User: The target is a Nocardioides thioesterase: MSRAPSVTDLRALPASYTTEVTADLVDANGHLNVRHHVALHDEAGWAFFADLGFTPERIEEGRHNFFDLEHHVRYLAEARLGERLSVRHRLVARTSKALHLVSYLVNDSTDAVASTLEVVTLMVDLDTRRPVDHTAEEAAVLDARLAADRALGWDAGLSGVLGLRPARP

The starting nanobody, numbered sequentially, is: QVQLVESGGGLVQAGGSLRLSCTASGRDIGHMREAWFRQAPGKEREFLATVGVVPQTMYYMDSVKGRFTISRDKGKNTVYLQMDSLKPEDTAVYYCTALNMKIKYPRYWGQGTQVTVSS

Predicted complex (target, then binder):
């Protein structure tokens, strides 16, 4: 299991999502509850993909959408009431049908990585409910972001237990 | 089942403001991401803005960013769209939706409310 990237490295990625820790998100110790770490990653993932052009109207028209298969979460540092958070995403790899990425929750008040969510997500046809190949347009968007993220040159901090399987014909 | 009811549409002068409301009722209230779409006559539906449940996450399309504000009042099971600096091209039927969290696709739709912006 690789170490999480530094906050300095992560700030080279766009922040698709920012927020503050509110009272309804903390546990009895005043820290962000583990279930809300996952909720923040999920909400930020929506913003990230919408920024790439995977918006509700595109999904309604094209009938393709991402379907998460596996998550691996790491809880690395605490976040307290009133602290500022941002989420950044790095694409790692894709096959014809699947995408591997990491979501990083950064505590901007403490300059720490609060948690990471590693994801394997599959493209699915909404009418058949079956895996489908990325379209040429989808692939172009994903490949452009993959190339940009790879060019950053730092270790994504992968778990070593998630990965993509070879595409089937 | 979830039912969504939009209200607050009407006629407004260009440069004016209008606040739309979407009230949800049913079993799964308050646990779904909600969004606003609009559809002008002869055009495809256009996604505008969305708000998450917890934490509250807001996302806006560029066409409305800075002019429209989405917000949620959990106590009333109501989502609002505050529309400022309205333009004639904002004339449309406005729809509230509740999104399937896992698929991020509209699952429930309201009936729509008409907004007309005059020159």
């Amino acid at each position: 299991m690789s170490r999480a990237p530094s906050v300095t490295d992560l700030r080279a990625l766009p922040a698709s999502y920012t927020t503050e820790v509110t009272a309804d998100l903390v546990d009895a110790n005043g820290h962000l509850n583990v279930r809300h770490h996952v909720a923040l990653h999920d909400e930020a993932g929506w913003a990230f993909f919408a920024d790439l052009g995977f918006t509700p109207e595109r999904i309604e028209e094209g009938r393709h959408n991402f379907f998460d298969l596996e998550h691996h979460v790491r809880y690395l540092a605490e976040a307290r009431l009133g602290e500022r958070l941002s989420v950044r995403h790095r694409l790692v790899a894709r096959t014809s049908k699947a995408l591997h990425l990491v979501s990083y929750l950064v505590n901007d008040s403490t300059d720490a990585v609060a948690s990471t969510l590693e994801v394997v997500t599959l493209m699915v046809d909404l009418d058949t409910r079956r895996p489908v190949d990325h379209t040429a347009e989808e692939a172009a968007v994903l490949d452009a972001r993959l190339a940009a993220d790879r060019a950053l040159g730092w270790d994504a901090g992968l778990s070593g237990v998630l990965g993509l399987r070879p595409a089937r014909p | 089942q979830v039912q969504l009811v939009e209200s607050g549409g009407g006629l407004v002068q260009a440069g004016g403001s209008l606040r739309l409301s979407c009230t949800a009722s049913g079993r799964d209230i308050g646990h779904m991401r909600e969004a606003w779409f609009r559809q002008a006559p002869g055009k495809e539906r256009e996604f505008l803005a969305t708000v998450g449940v917890v934490p509250q996450t807001m996302y806006y399309m560029d066409s409305v960013k800075g002019r429209f504000t989405i917000s949620r009042d959990k106590g009333k099971n109501t989502v609002y769209l505050q529309m400022d600096s309205l333009k004639p091209e904002d004339t449309a039927v406005y729809y509230c939706t509740a999104l399937n969290m896992k698929i991020k696709y509209p699952r429930y739709w309201g009936q729509g409310t008409q907004v007309t912006v005059s020159s």

All structures and binding outcomes here are computed, not measured.

In CDR2, the binder's T57 packs against target Y17 and E43. Is T57I expected to enhance or reduce affinity?

Reply: Neither is expected, so the baseline stays. I57 also reaches target L40, but the salt bridge from binder R45 to target E60 disappears, perhaps offsetting that gain.

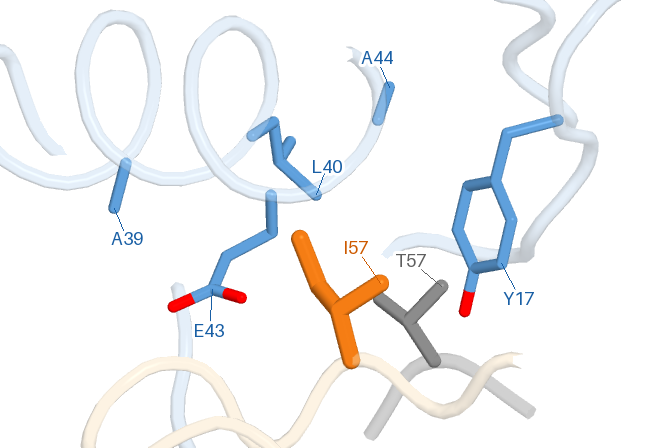
T57I near target Y17, L40 and E43, with the old side chain gray, the new one orange and target residues blue. In every panel, a dashed line is a polar contact in that particular model; a bond that most other predictions lack is treated as absent in the text.

User: Binder R33, in CDR1, forms a salt bridge with target E43. It and CDR3's K104 both lie against target W46. How does R33F+K104G compare with the baseline?

Reply: It falls short in predicted affinity, and no reliable pose emerges. Losing the charge pair or the packing could be responsible.

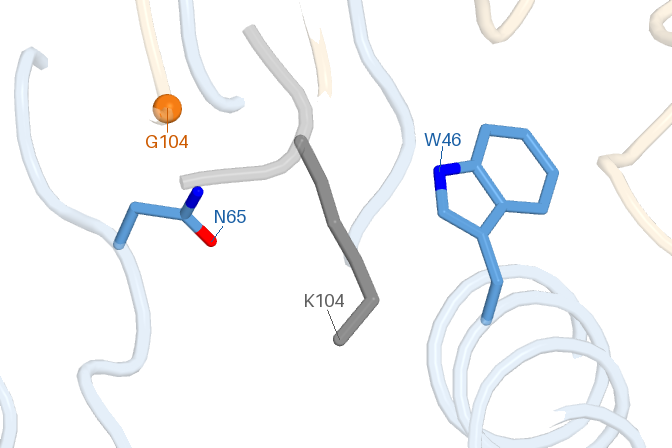
K104G near target W46 and N65, overlaid on the baseline pose.

User: Binder Y59, in CDR2, contacts target W46, A47 and A50 and hydrogen-bonds to D51, while T57 meets target Y17 and E43. Should I expect T57A+Y59K to leave binding intact or change it?

Reply: The prediction is a change for the worse, with the binder's placement uncertain. Lysine may replace the ring poorly on this largely nonpolar patch, though alanine also offers less packing.

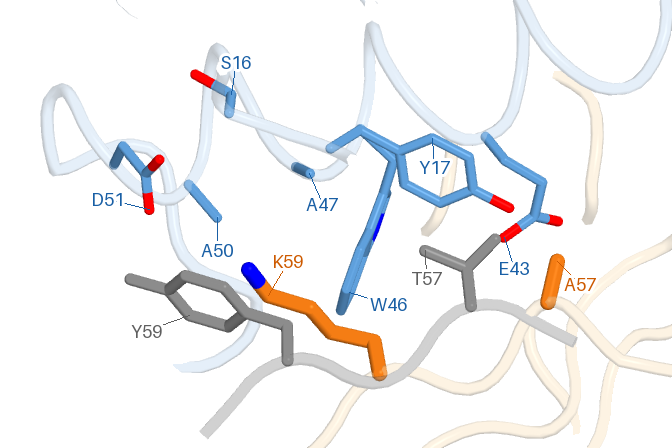
T57A+Y59K near target Y17, W46, A47 and D51.

User: Does R33F alone, replacing the arginine beside target E43 and W46, push affinity up or down?

Reply: Down, in the prediction, with no dependable pose. Phenylalanine cannot pair with target E43, which may matter in this baseline. This substitution could account for the R33F+K104G result.

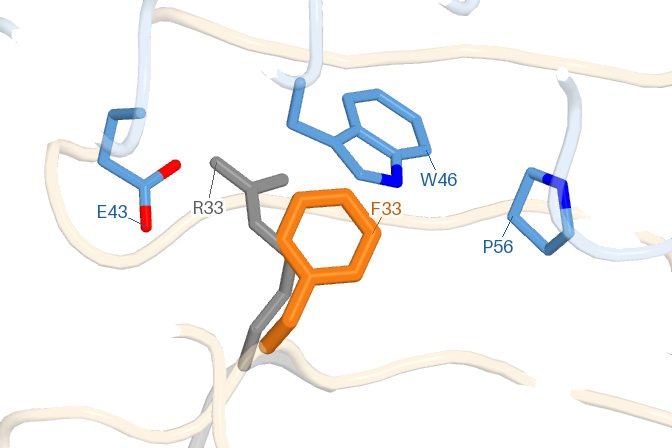
R33F near target E43, W46 and P56.

User: Binder P55, in CDR2, rests on target L40. If we introduce R33W+P55Y, also replacing the arginine paired with target E43, should the binder improve?

Reply: No, expect a decline. The pose is unresolved, so crowding by the large rings and loss of the charge are only possible explanations.

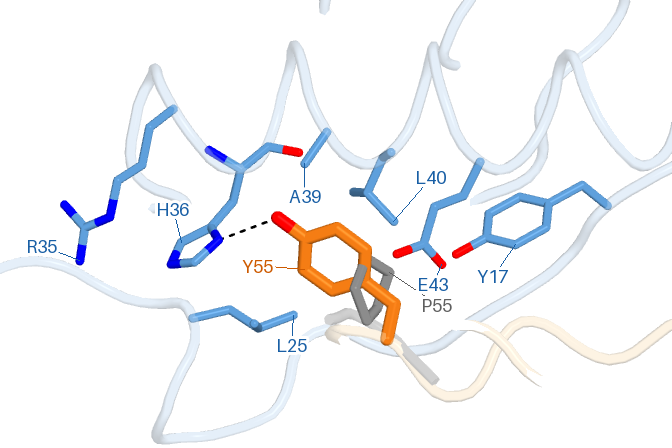
P55Y near target Y17, H36, L40 and E43.

User: Binder R33 and T57 both contact target E43. Is R33M+T57K expected to enhance or reduce affinity?

Reply: It is expected to reduce it, again without a trustworthy pose. A lysine at 57 apparently does not make up for the arginine, and may itself fit poorly.

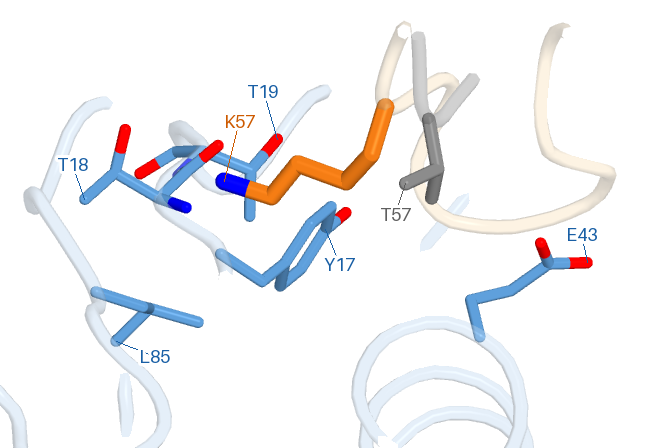
T57K near target Y17, T19 and E43, overlaid on the baseline pose.

User: Binder P55 touches target L40, and T57 touches target Y17 and E43. How does P55T+T57I compare with the baseline?

Reply: It outperforms it in the prediction and becomes the new baseline. T55 packs against target A39, L40 and E43, and hydrogen-bonds to E43 through both side chain and backbone. I57 adds target L40 and A44. Binder V54 and M58 gain backbone bonds to target E43 and Y17, respectively, while the salt bridges of binder R33 and R45 are lost.

Since T57I alone is neutral, P55T probably drives the gain, possibly in partnership with it. Unlike proline, threonine has a backbone NH and a hydroxyl to offer a carboxylate.

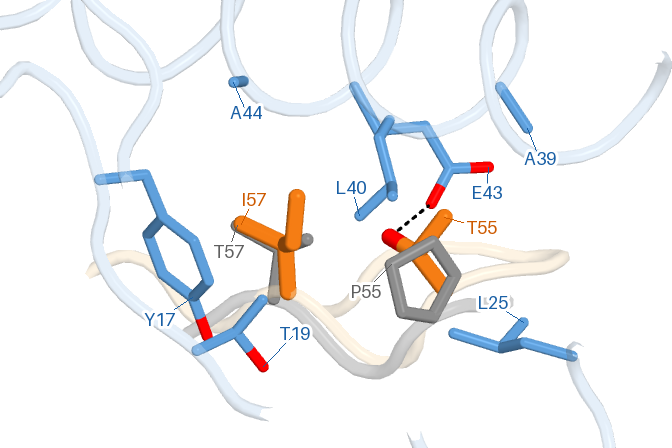
P55T+T57I near target Y17, A39, L40, E43 and A44.

User: Binder Y59 bonds to target D51 and packs on A47 and A50. In CDR3, L99 touches target W46, and I103 touches target L126 and makes a backbone bond to N65. Does Y59N+L99Y+I103N leave binding intact?

Reply: It changes predicted binding greatly for the worse, leaving no credible pose. Asparagine is probably too short to do Y59's job, but any of the substitutions could contribute.

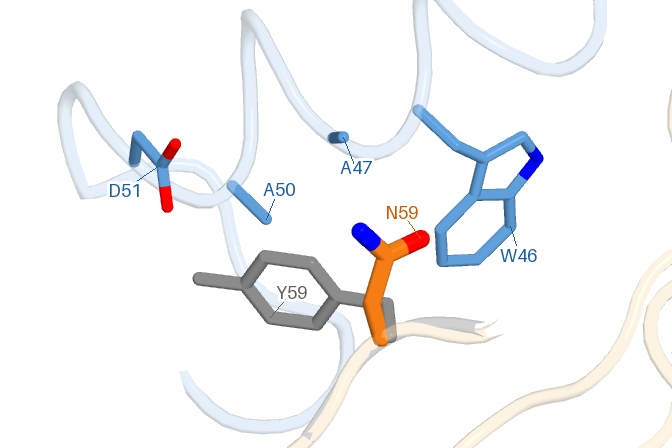
Y59N near target W46, A47, A50 and D51, overlaid on the baseline pose.

User: CDR2's V53 makes a backbone bond to target E43, while binder L99 and I103 pack on target W46 and L126. Does V53G+L99F+I103A push affinity up or down?

Reply: Down, as modelled. F99 adds target P56 and binder K104 pairs with target D42, but G53 loses the E43 bond, and A103 keeps only its backbone bond to target N65. Glycine may loosen CDR2, though its effect is not isolated.

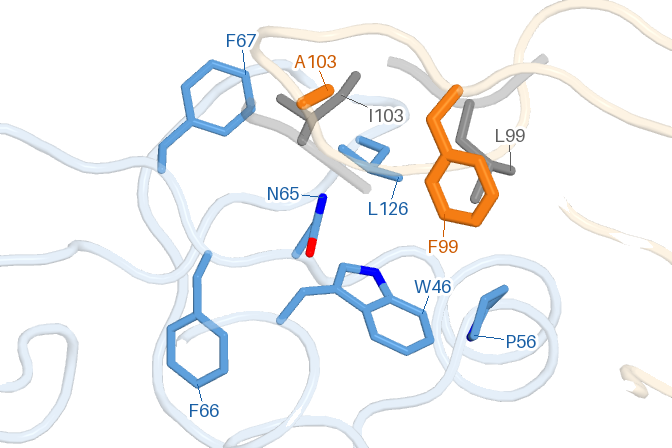
L99F+I103A near target W46, P56, N65 and L126.

User: Binder I57 sits against target Y17, L40, E43 and A44. Should we expect I57F to improve the binder?

Reply: Yes, improvement is expected, and it joins the baseline. F57 trades target L40 and A44 for W46 and A47, keeping Y17 and E43. Binder Q56 and F57 make backbone bonds to target Y17, while those from binder V54, T55 and M58 disappear. The ring probably spans the surface between the target's aromatic residues better.

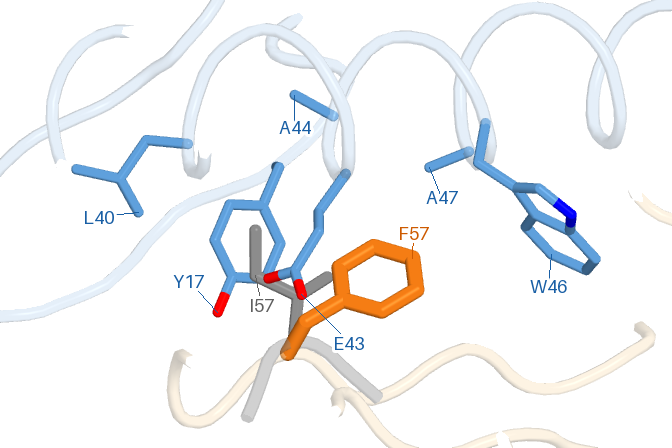
I57F near target Y17, E43, W46 and A47.

User: In CDR3, M101 only grazes target D42 and E43, and Y105 now packs just on target L126. Is M101S+Y105I expected to enhance or reduce affinity?

Reply: It is expected to enhance it, and both are carried forward. S101 merely brushes target W46, while I105 packs against target I59, E60 and L126. A compact aliphatic side chain plausibly fits there better, although serine may also contribute.

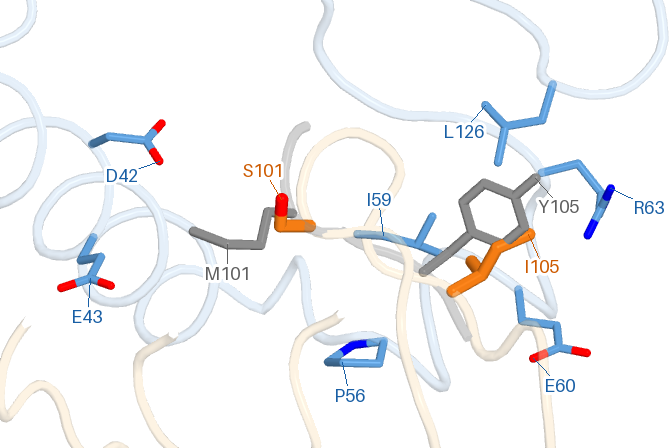
M101S+Y105I near target E43, I59, E60 and L126.

User: Binder R33 now has only slight contact with target E43 and W46, S101 brushes W46, and I105 meets target I59, E60 and L126. How does R33H+S101R+I105L compare?

Reply: It closely matches the baseline in predicted affinity and is not kept. H33 packs on target W46, R101 stays peripheral, and L105 keeps isoleucine's partners. Binder V54 and T55 regain backbone bonds to target E43. Arginine at 33 seems dispensable in this setting.

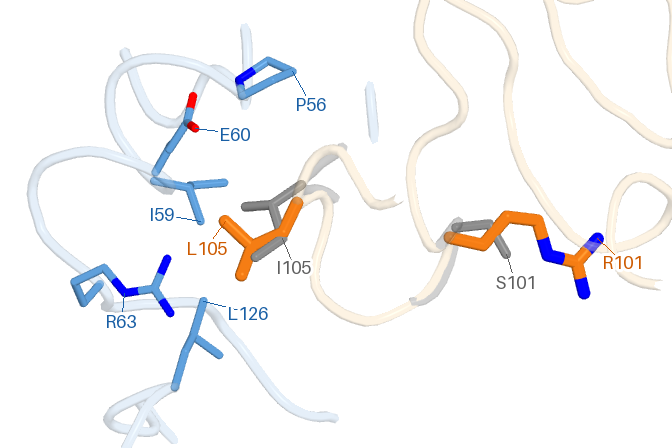
S101R+I105L near target I59, E60 and L126.

User: CDR1's M32 has no consistent target contact. Binder K102 skims target N65, and I103 bonds to N65 through its backbone and packs on F67. Does M32H+K102R+I103S leave binding intact?

Reply: It changes predicted binding for the better, giving a new baseline. H32 still lacks a regular partner. R102 gains a backbone bond to target N65, while S103 keeps its own and touches target L126. The loop may sit better along the target strand, but no single substitution can be credited.

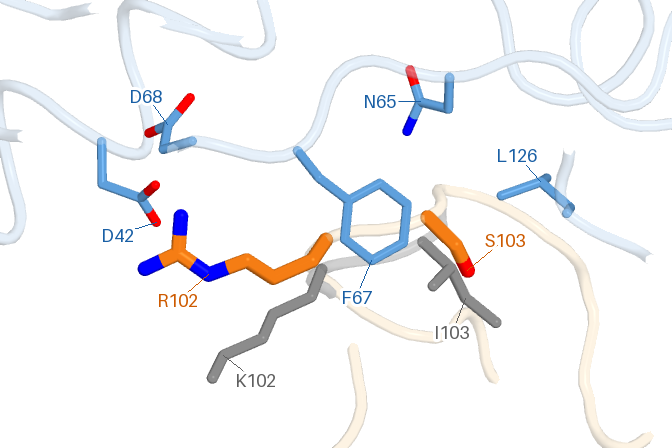
K102R+I103S near target N65, F67 and L126.

User: Binder V53 has its backbone bond to target E43, and CDR3's P106 packs on target E60. Does V53K+P106K push affinity up or down?

Reply: Sharply down, by prediction. K53 keeps the bond, but K106 has no lasting contact. Binder F47 and Y59 leave target W46, and binder R102 loses its bond to target N65. New contacts with target Y17, D24 and H36 suggest a shifted binder, perhaps because proline no longer braces CDR3.

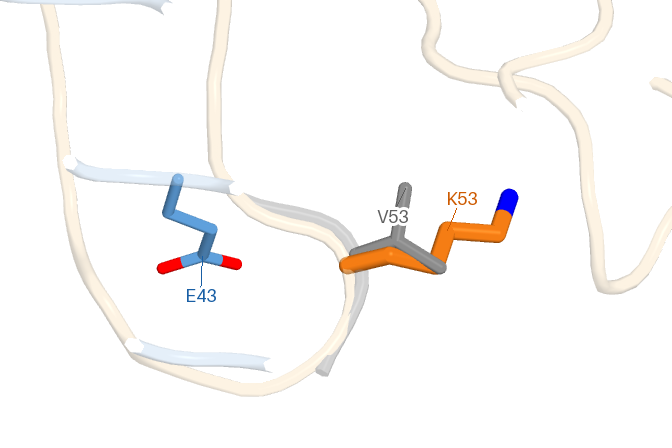
V53K beside target E43.

User: CDR2's G52 hardly reaches target E43, and binder K104 packs on target W46 and I59. Should we expect G52A+K104G to improve the binder?

Reply: Yes, improvement is expected, and both are kept. A52 packs on target E43, while G104 only skims target P56 and N65. Binder F37 gains target P56, and V54 gains target E43. Binder T55 trades packing on target L40 and E43 for a hydrogen bond to Y17, and F57 loses its backbone bond to Y17. Alanine may fill a small gap while glycine lets CDR3 settle, but their effects are not separated.

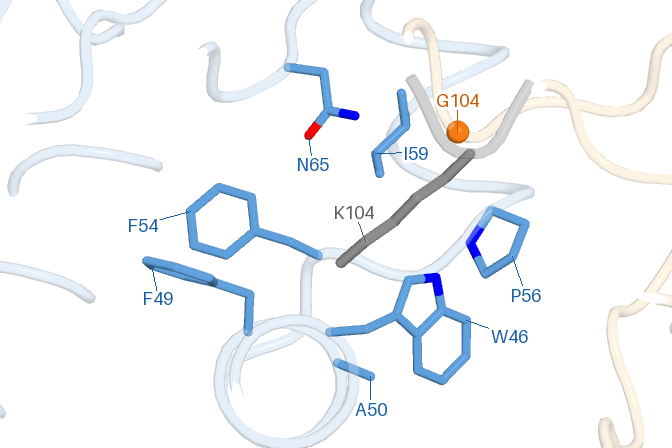
K104G near target W46, P56, I59 and N65.

User: Which design is best overall, and what does this target want?

Reply: That design, with M32H+G52A+P55T+T57F+M101S+K102R+I103S+K104G+Y105I, is predicted to bind far better than the start, in a confidently modelled pose: QVQLVESGGGLVQAGGSLRLSCTASGRDIGHHREAWFRQAPGKEREFLATVAVVTQFMYYMDSVKGRFTISRDKGKNTVYLQMDSLKPEDTAVYYCTALNSRSGIPRYWGQGTQVTVSS

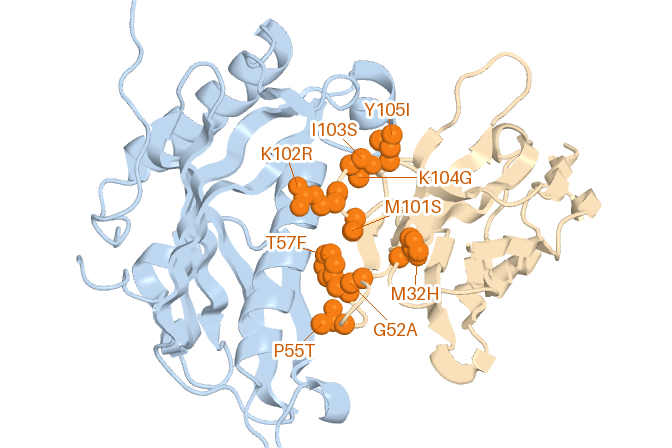
The final complex, with the target pale blue, the binder pale orange and side chains that differ from the start as orange spheres.

The predictions favor a CDR2 that wraps target E43, with small A52, backbone bonds from residues 53–55 and a threonine hydroxyl at 55. They favor aromatic rings beside it: binder F57 against target Y17 and A47, and Y59 across target W46 to D51. Binder R33, F47 and T50 also cover target W46, while F37, F47 and L99 meet target P56.

In CDR3, they favor a backbone bond from S103 to target N65, R102 against target F67, and an aliphatic residue at 105 against target I59, E60 and L126.

They disfavor phenylalanine at 33, at least in the starting design. Replacing binder V53, Y59 or P106 also looks risky, though those changes appear only in combinations. Added salt bridges do not guarantee a predicted gain, and close packing with backbone hydrogen bonds seems to matter more.